User: The target is a DUF4304 domain-containing protein: MSPKLAIPPEVRAEVERKIAEFNRKHLRGRAAYTARFRGRYVYVGREVAYDSPAPIFRLTYNGAMDNWDFAIYKYTSERYDPDEWFFPGAGKVDGTVEGALQAGLMAYPI

The starting minibinder is: MTLRQRIRRLVRKAIRYSRKKKRVRPGELREHLARARELLASPEAQRVLERLQRKYGIPGDAFIYLIAQYLWAVENHGEDEDDEDDEEEEEEEQ

Here is the predicted structure of the unmutated complex.
């Protein structure tokens, strides 16, 4: 892994645009997915009425918008698990941000 | 081989593969996901999946991912669907 494989600003903006579009189209004010960027990771959470974002999944940047790694958050172990694929919505994960958002919604419905 | 037998065989191999290997990057699976969805689309396939969900404790749409990963492995890492199944089936019958 290169020390310079952080998420570029234009990629961050595109991720945020896709999340905002998903929120408008599918959640319509009932909740909102948010992103927090750390190095090459995107931590995607869902905001609820009293402001503690619930962690849902993590993405790992691999240089393209269609090749993200995915790890679902497991509340039983309190960690992101890239080896857990036995959850509702796993079949939606396809390397895109949109597929990941659909998977997160199926795994942790509102 | 019936659709039921084909799906059961693929699911068994896909689960075994998933336990041996960590995973394939999701972006490399798009074509295989489409193929898995097509295989599982019919009402008959869905009824088989309902039985398999109870057997393995796995949500139904997770089989799409598991099968796609296995199909990718057959094409790219020399996994041979016939060798493993044939040997196990023969041993069970003997």
């Amino acid at each position: 892994m290169s020390p310079k494989l952080a998420i570029p600003p234009e990629v961050r903006a595109e991720v945020e645009r896709k999340i905002a579009e998903f929120n408008r189209k599918h959640l319509r004010g009932r909740a909102a997915y948010t992103a927090r960027f750390r190095g090459r990771y995107v931590y995607v959470g869902r905001e609820v009425a009293y402001d503690s974002p619930a962690p849902i999944f993590r993405l790992t940047y691999n240089g393209a918008m269609d090749n993200w790694d995915f790890a679902i958050y497991k509340y039983t172990s309190e960690r992101y698990d890239p080896d857990e694929w036995f959850f509702p919505g796993a079949g939606k994960v396809d390397g895109t941000v949109e597929g990941a958002l659909q998977a997160g919604l199926m795994a942790y419905p509102i | 081989m019936t659709l039921r037998q084909r799906i059961r065989r693929l699911v068994r191999k896909a689960i075994r593969y998933s336990r041996k290997k960590k995973r394939v990057r999701p972006g490399e699976l798009r074509e295989h996901l489409a193929r898995a969805r097509e295989l599982l689309a019919s009402p008959e396939a869905q009824r088989v999946l309902e039985r398999l969900q109870r057997k393995y404790g796995i949500p139904g749409d997770a089989f799409i991912y598991l099968i796609a990963q296995y199909l990718w492995a057959v094409e790219n890492h020399g996994e041979d669907e016939d060798d493993e199944d044939d040997e196990e089936e023969e041993e069970e019958e003997q």

Expert: All structures and binding outcomes here are computed, not measured.

User: Binder Gly27, in helix 2, grazes target Asp66, Asn67, Asp94 and Gly95. Will the target be bound less tightly after p.Gly27Ala?

Expert: No, more tightly, by prediction. Alanine rests against target Asn67, which gains hydrogen bonds from binder Arg25. The methyl probably fills a small gap and steadies the helix. This candidate becomes the reference, the design that further mutations build on.

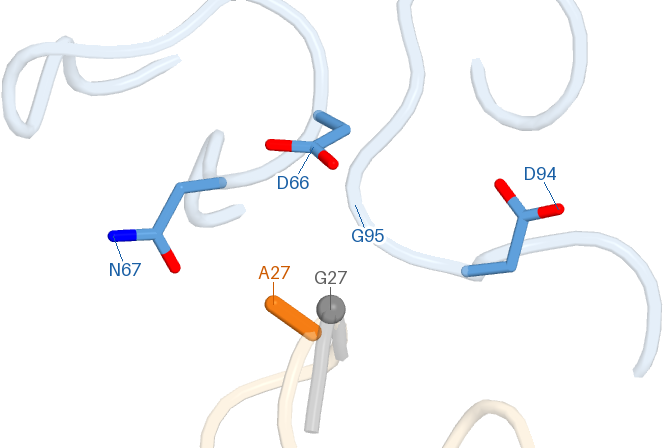
Close-up of p.Gly27Ala, old residue gray and new orange, with target Asp66, Asn67, Asp94 and Gly95 blue. Throughout, dashed lines are the polar contacts of just the one model drawn; the description keeps to bonds found in a majority of the models.

User: Binder Ser18, in helix 1, brushes target Trp85 and Phe86. Determine whether binding rises after p.Ser18Asn.

Expert: Yes, predicted binding rises. Asparagine remains peripheral, but binder Arg23 gains a salt bridge to target Asp83 and binder Tyr65 a hydrogen bond to target Trp85, suggesting an indirect benefit. The mutation is kept.

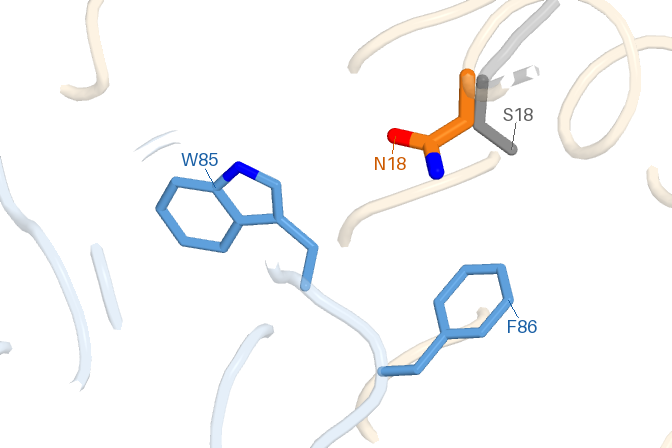
Mutation p.Ser18Asn with target Trp85 and Phe86.

User: In binder helix 2, Pro26 lies against target Asp69, Val93 and Asp94, Arg30 hydrogen-bonds to the target backbone at Asp66 and Asp94, and Arg37 does so at Gly91. Will p.Pro26Tyr/p.Arg30Tyr/p.Arg37Ser let the binder engage the target more strongly?

Expert: No, far less strongly in the prediction, with no reliable placement. Lost backbone bonds and bulky rings may both contribute.

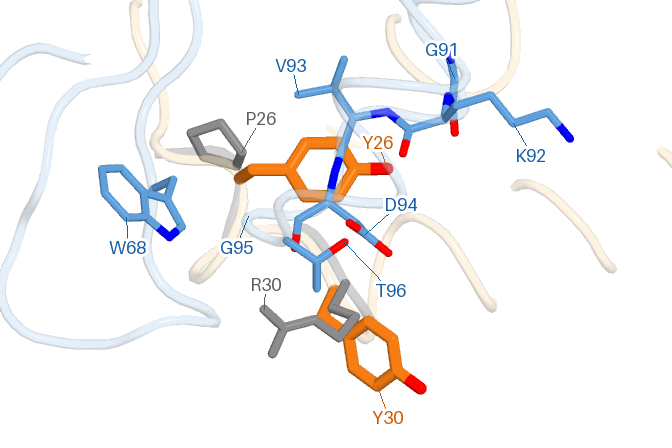
Mutations p.Pro26Tyr/p.Arg30Tyr overlaid on the reference pose, with target Trp68, Val93 and Asp94.

User: Binder Asp61, in helix 4, hydrogen-bonds to the backbone of target Gly89, Ala90 and Gly91. Will the target be bound less tightly after changing it alongside Pro26 and Arg37, in p.Pro26Ile/p.Arg37Thr/p.Asp61Glu?

Expert: Yes, far less tightly as modelled, and the pose is uncertain. Glutamate keeps the charge but may overreach, although its effect is not isolated.

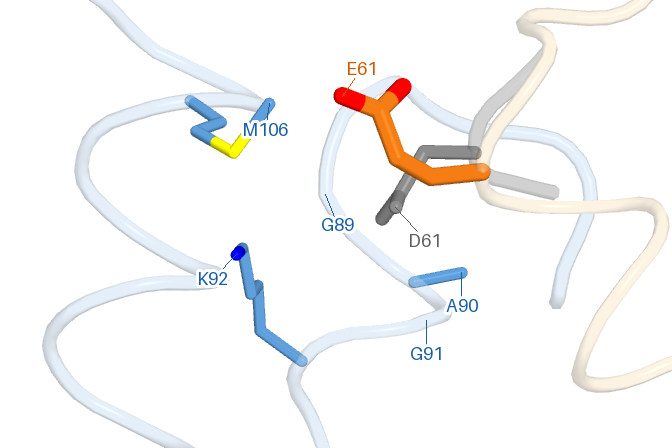
Mutation p.Asp61Glu with target Gly89, Ala90 and Gly91.

User: In a binder loop, Arg23 touches target Pro82 and pairs with Asp83, while Arg25 meets target Asn62, Asn67 and Asp69. Determine whether binding rises after p.Arg23Lys/p.Arg25Lys/p.Asp61Arg.

Expert: No, computed binding falls sharply, leaving no dependable complex. The lysines preserve charge, so the reversal at binder position 61 is my main suspect.

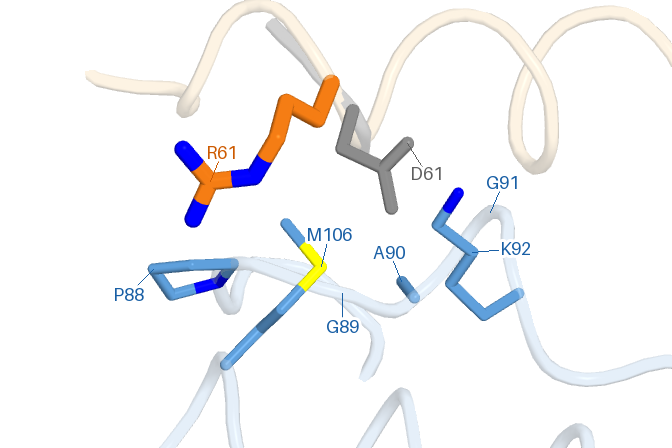
Mutation p.Asp61Arg overlaid on the reference pose, with target Gly89, Ala90 and Gly91.

User: Binder Met1 has no lasting target contact. Will p.Met1Leu let the binder engage more strongly?

Expert: No, about as strongly, by prediction. Leucine also makes no stable contact, and the reference stands.

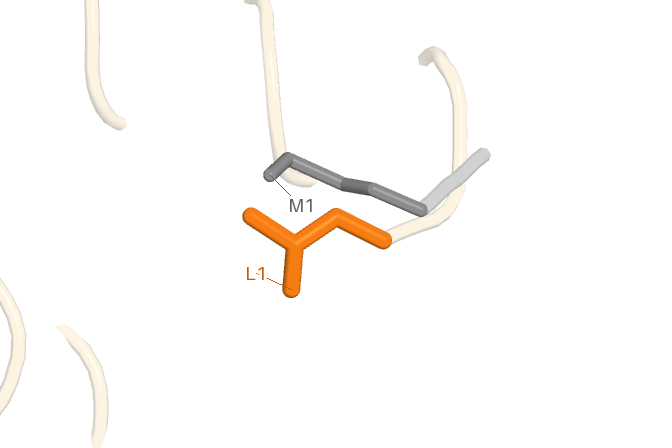
Mutation p.Met1Leu, with no target residue nearby.

User: Binder Leu66, in helix 4, leans on target Phe86. Will the target be bound less tightly after p.Leu66Gln?

Expert: Yes, predicted binding is far weaker. Glutamine still reaches Phe86, but binder Arg23 loses its salt bridge. A polar amide is probably a poor substitute for leucine against an aromatic ring.

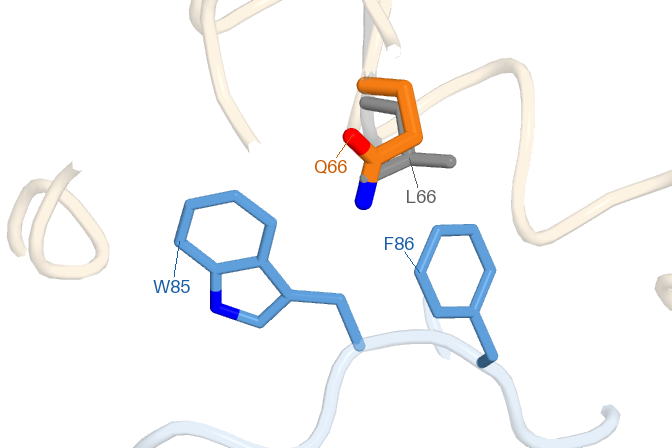
Mutation p.Leu66Gln with target Trp85 and Phe86.

User: In binder helix 4, Ala62 skims target Trp85, Phe86, Phe87 and Ala90, while Tyr65 contacts target Trp85 and Ala90. Determine whether binding rises after changing both with backbone-binding Arg30, in p.Arg30Tyr/p.Ala62Phe/p.Tyr65Arg.

Expert: No, it is predicted to fall steeply, without a trustworthy pose. Phenylalanine may crowd a tight space while the other mutations remove hydrogen bonds and aromatic packing.

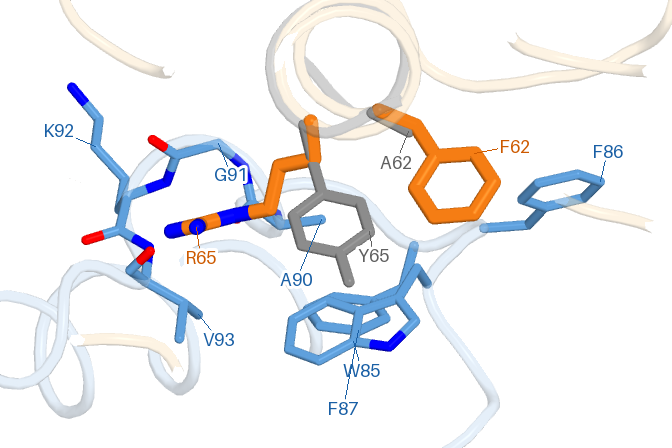
Mutations p.Ala62Phe/p.Tyr65Arg overlaid on the reference pose, with target Trp85, Phe86 and Ala90.

User: Will p.Asp61Lys alone, replacing the aspartate that holds target Gly89 through Gly91, strengthen engagement?

Expert: No, modelled engagement is far weaker, with no clear placement. A carboxylate can accept hydrogen bonds from backbone amides and lysine's amine cannot, which likely removes an anchor.

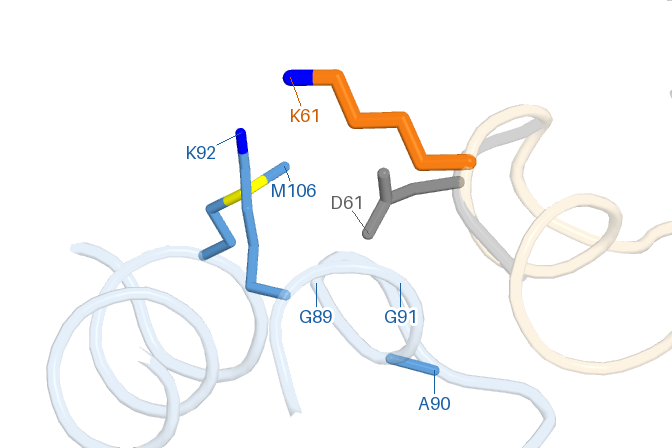
Mutation p.Asp61Lys overlaid on the reference pose, with target Gly89, Gly91 and Met106.

User: Binder Ala14 and Tyr17 in helix 1 and Tyr70 in helix 4 lack stable target contacts. Will the target be bound less tightly after p.Ala14Gly/p.Tyr17Leu/p.Tyr70Thr?

Expert: No, more tightly, by prediction, and all three enter the reference. None gains a contact, but binder Asn18 settles against target Phe86 and binder Lys21 forms a salt bridge with target Asp83. The helices may sit together differently.

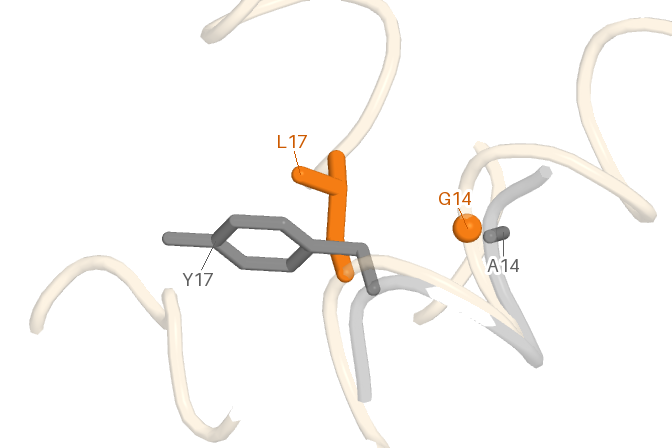
Mutations p.Ala14Gly/p.Tyr17Leu, with no target residue nearby.

User: Binder Asn18 now touches target Phe86, while Leu17 and helix 3's Val48 sit outside the interface. Determine whether binding rises after p.Leu17Phe/p.Asn18Ala/p.Val48Thr.

Expert: No, predicted binding falls. Alanine keeps the Phe86 contact, but binder Lys21 loses its salt bridge, perhaps through a shift of helix 1.

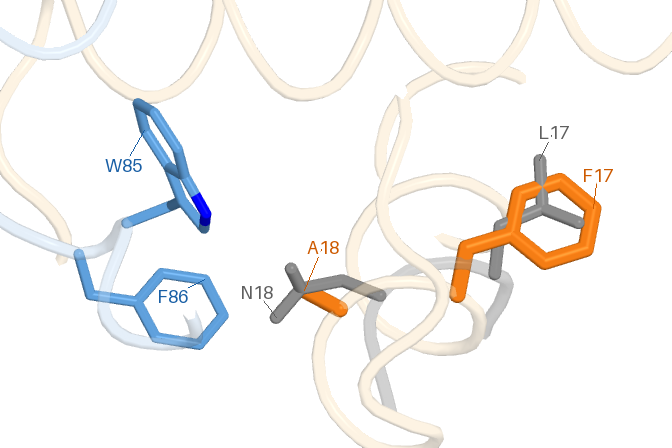
Mutations p.Leu17Phe/p.Asn18Ala with target Trp85 and Phe86.

User: Binder Arg23 meets target Asp83 and Trp85, and binder Ala62 and Leu66 face target Phe86. Will p.Arg23Val/p.Ala62Leu/p.Leu66Val let the binder engage more strongly?

Expert: No, far less strongly as computed, with the arrangement unresolved. Valine cannot form the salt bridge, and reshaping positions 62 and 66 may spoil the fit against the target's rings.

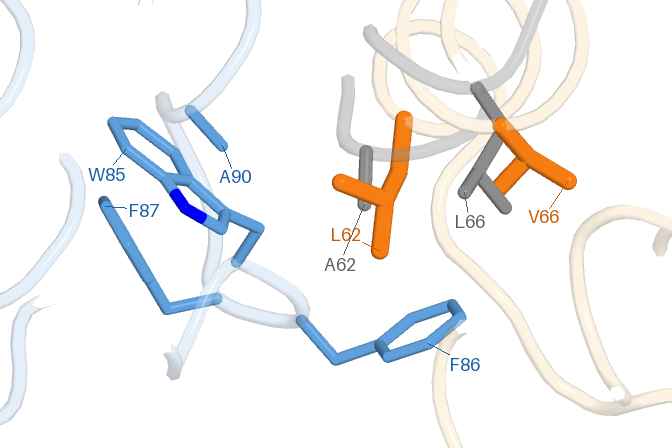
Mutations p.Ala62Leu/p.Leu66Val with target Trp85, Phe86 and Phe87.

User: Binder Val11 in helix 1, Gln69 in helix 4 and loop residue Glu79 make no persistent target contact. Will the target be bound less tightly after p.Val11Ala/p.Gln69Leu/p.Glu79Leu?

Expert: No, more tightly in the prediction, making this candidate the reference. The new residues stay off the interface. Binder Arg25 gains a hydrogen bond to target Asn62 while binder Lys21 loses its salt bridge, so contacts do not clearly explain the gain.

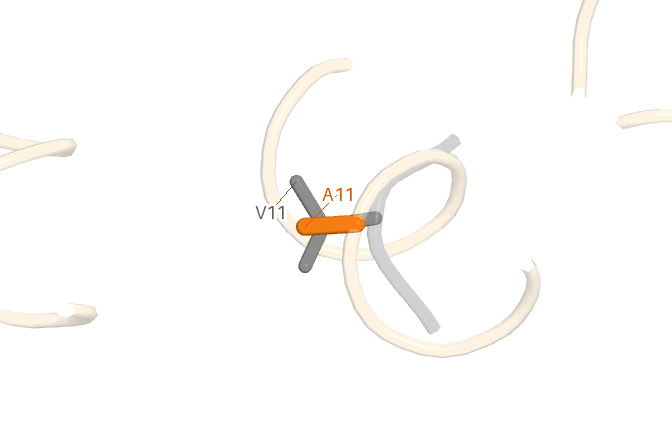
Mutation p.Val11Ala, with no target residue nearby.

User: Binder Arg23 meets target Pro82 and Asp83; in helix 2, Ala27 touches target Asn67, and Leu33 target Gly91 and Asp94. Determine whether binding rises after p.Arg23Lys/p.Ala27Lys/p.Leu33Gln.

Expert: No, modelled binding falls. Lys23 keeps the salt bridge, Lys27 adds one to target Asp66, and Gln33 bonds to target Val93's backbone. These polar contacts may not repay the cost of shedding water and losing leucine's packing.

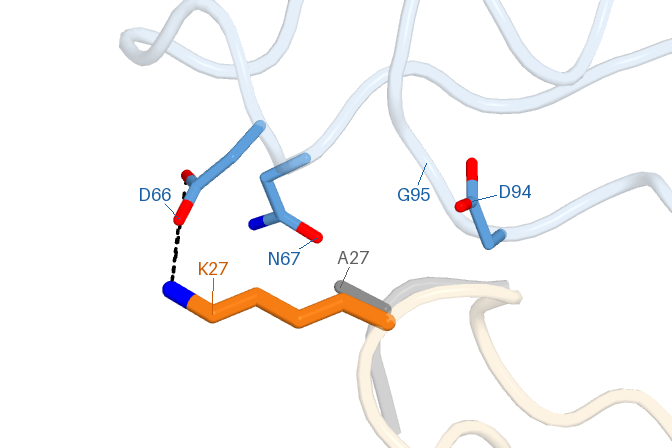
Mutation p.Ala27Lys with target Asp66 and Asn67.

User: Binder Arg25 bonds to target Asn62 and pairs with Asp69. Will p.Arg25Glu strengthen engagement?

Expert: No, predicted engagement is far weaker, and no convincing pose emerges. Glutamate probably turns attraction to Asp69 into repulsion.

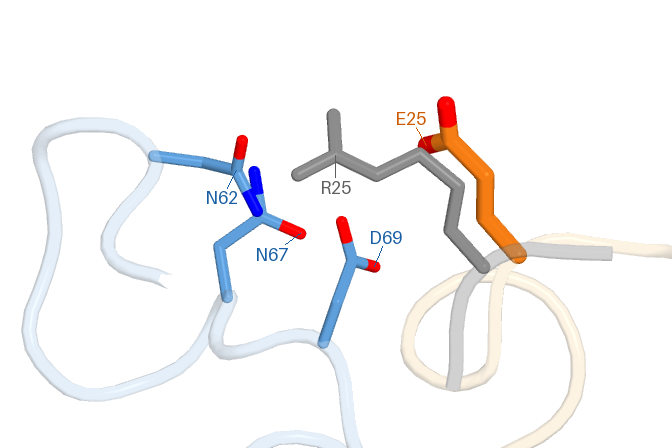
Mutation p.Arg25Glu overlaid on the reference pose, with target Asn62, Asn67 and Asp69.

User: Binder Pro26 touches target Asp69, Val93 and Asp94, Arg37 holds target Gly91, and Leu66 meets target Phe86. Will the target be bound less tightly after p.Pro26Gln/p.Arg37Gln/p.Leu66Ile?

Expert: Yes, far less tightly, by prediction. Gln26 bonds to the target backbone at Phe70 and Pro82, Gln37 scarcely reaches Gly91, and Ile66 retains Phe86. The binder seems to slide into a poorer position.

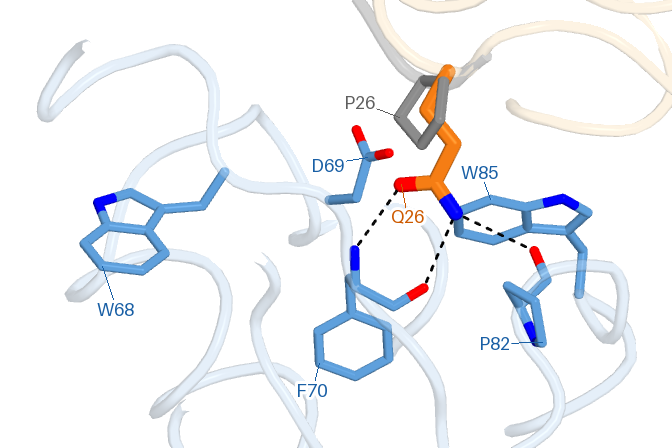
Mutation p.Pro26Gln, the reference overlaid on the new pose, with target Asp69, Phe70, Pro82 and Trp85.

User: Binder Asn18 touches target Phe86, while helix 3's Glu50 and loop residue Leu79 lack stable contacts. Determine whether binding rises after p.Asn18Ala/p.Glu50Ala/p.Leu79Glu.

Expert: No, predicted binding stays flat, and the reference stands. Alanine retains Phe86, joined by binder Arg19, perhaps offsetting binder Arg25's lost bond to target Asn62.

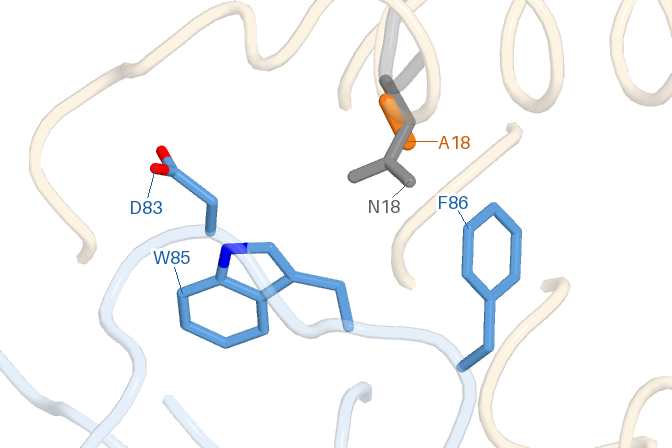
Mutation p.Asn18Ala with target Asp83, Trp85 and Phe86.

User: Will p.Pro26Asn alone, replacing the ring against target Asp69, Val93 and Asp94, let the binder engage more strongly?

Expert: No, far less strongly as modelled, with no reliable docking. Proline likely supplies both compact packing and a rigid start to helix 2.

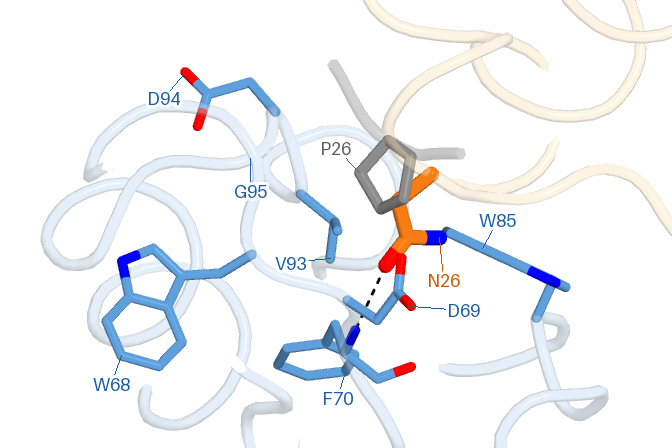
Mutation p.Pro26Asn with target Asp69, Val93 and Asp94.

User: Binder loop residues Lys21 and Arg23 contact target Asp83, and helix 4's Ile64 touches target Gly91. Will the target be bound less tightly after p.Lys21Ile/p.Arg23Lys/p.Ile64Gln?

Expert: Yes, predicted binding is far weaker. Both loop positions disengage, and although Gln64 still touches Gly91, binder Arg37 loses its bond there. Lost charge pairing and added polarity may both matter.

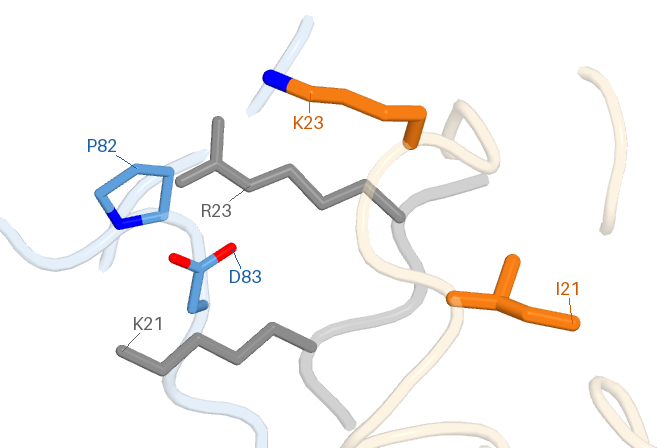
Mutations p.Lys21Ile/p.Arg23Lys with target Pro82 and Asp83.

User: Which design is best overall?

Expert: The reference carrying p.Val11Ala/p.Ala14Gly/p.Tyr17Leu/p.Ser18Asn/p.Gly27Ala/p.Gln69Leu/p.Tyr70Thr/p.Glu79Leu, predicted to bind far better than the start: MTLRQRIRRLARKGIRLNRKKKRVRPAELREHLARARELLASPEAQRVLERLQRKYGIPGDAFIYLIALTLWAVENHGLDEDDEDDEEEEEEEQ

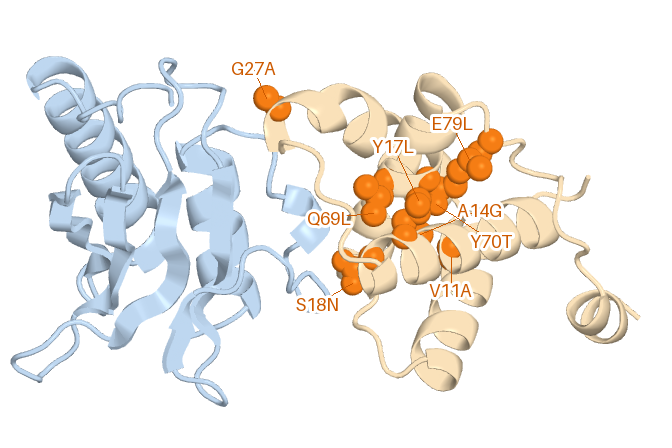
The final complex, target pale blue and binder pale orange, with changed side chains as orange spheres.

User: What does this target want from a binder?

Expert: The predictions favor aspartate at binder position 61 for the target's Gly89 to Gly91 backbone, arginine at 25 for target Asp69, proline at 26 against target Val93 and Asp94, and hydrophobic leucine at 66 on target Phe86. Single mutations support each.

Combined mutations suggest, less firmly, keeping binder Arg23 for target Asp83, Arg30 and Arg37 for backbone hydrogen bonds, Leu33, Ile64 and Tyr65 for packing, and a small residue at 62.

The predictions disfavor reversing the anchors' charges, making packing residues polar and crowding the aromatic patch. They favor alanine at 27 and adjustments at or beyond the interface's edge that leave the anchors intact.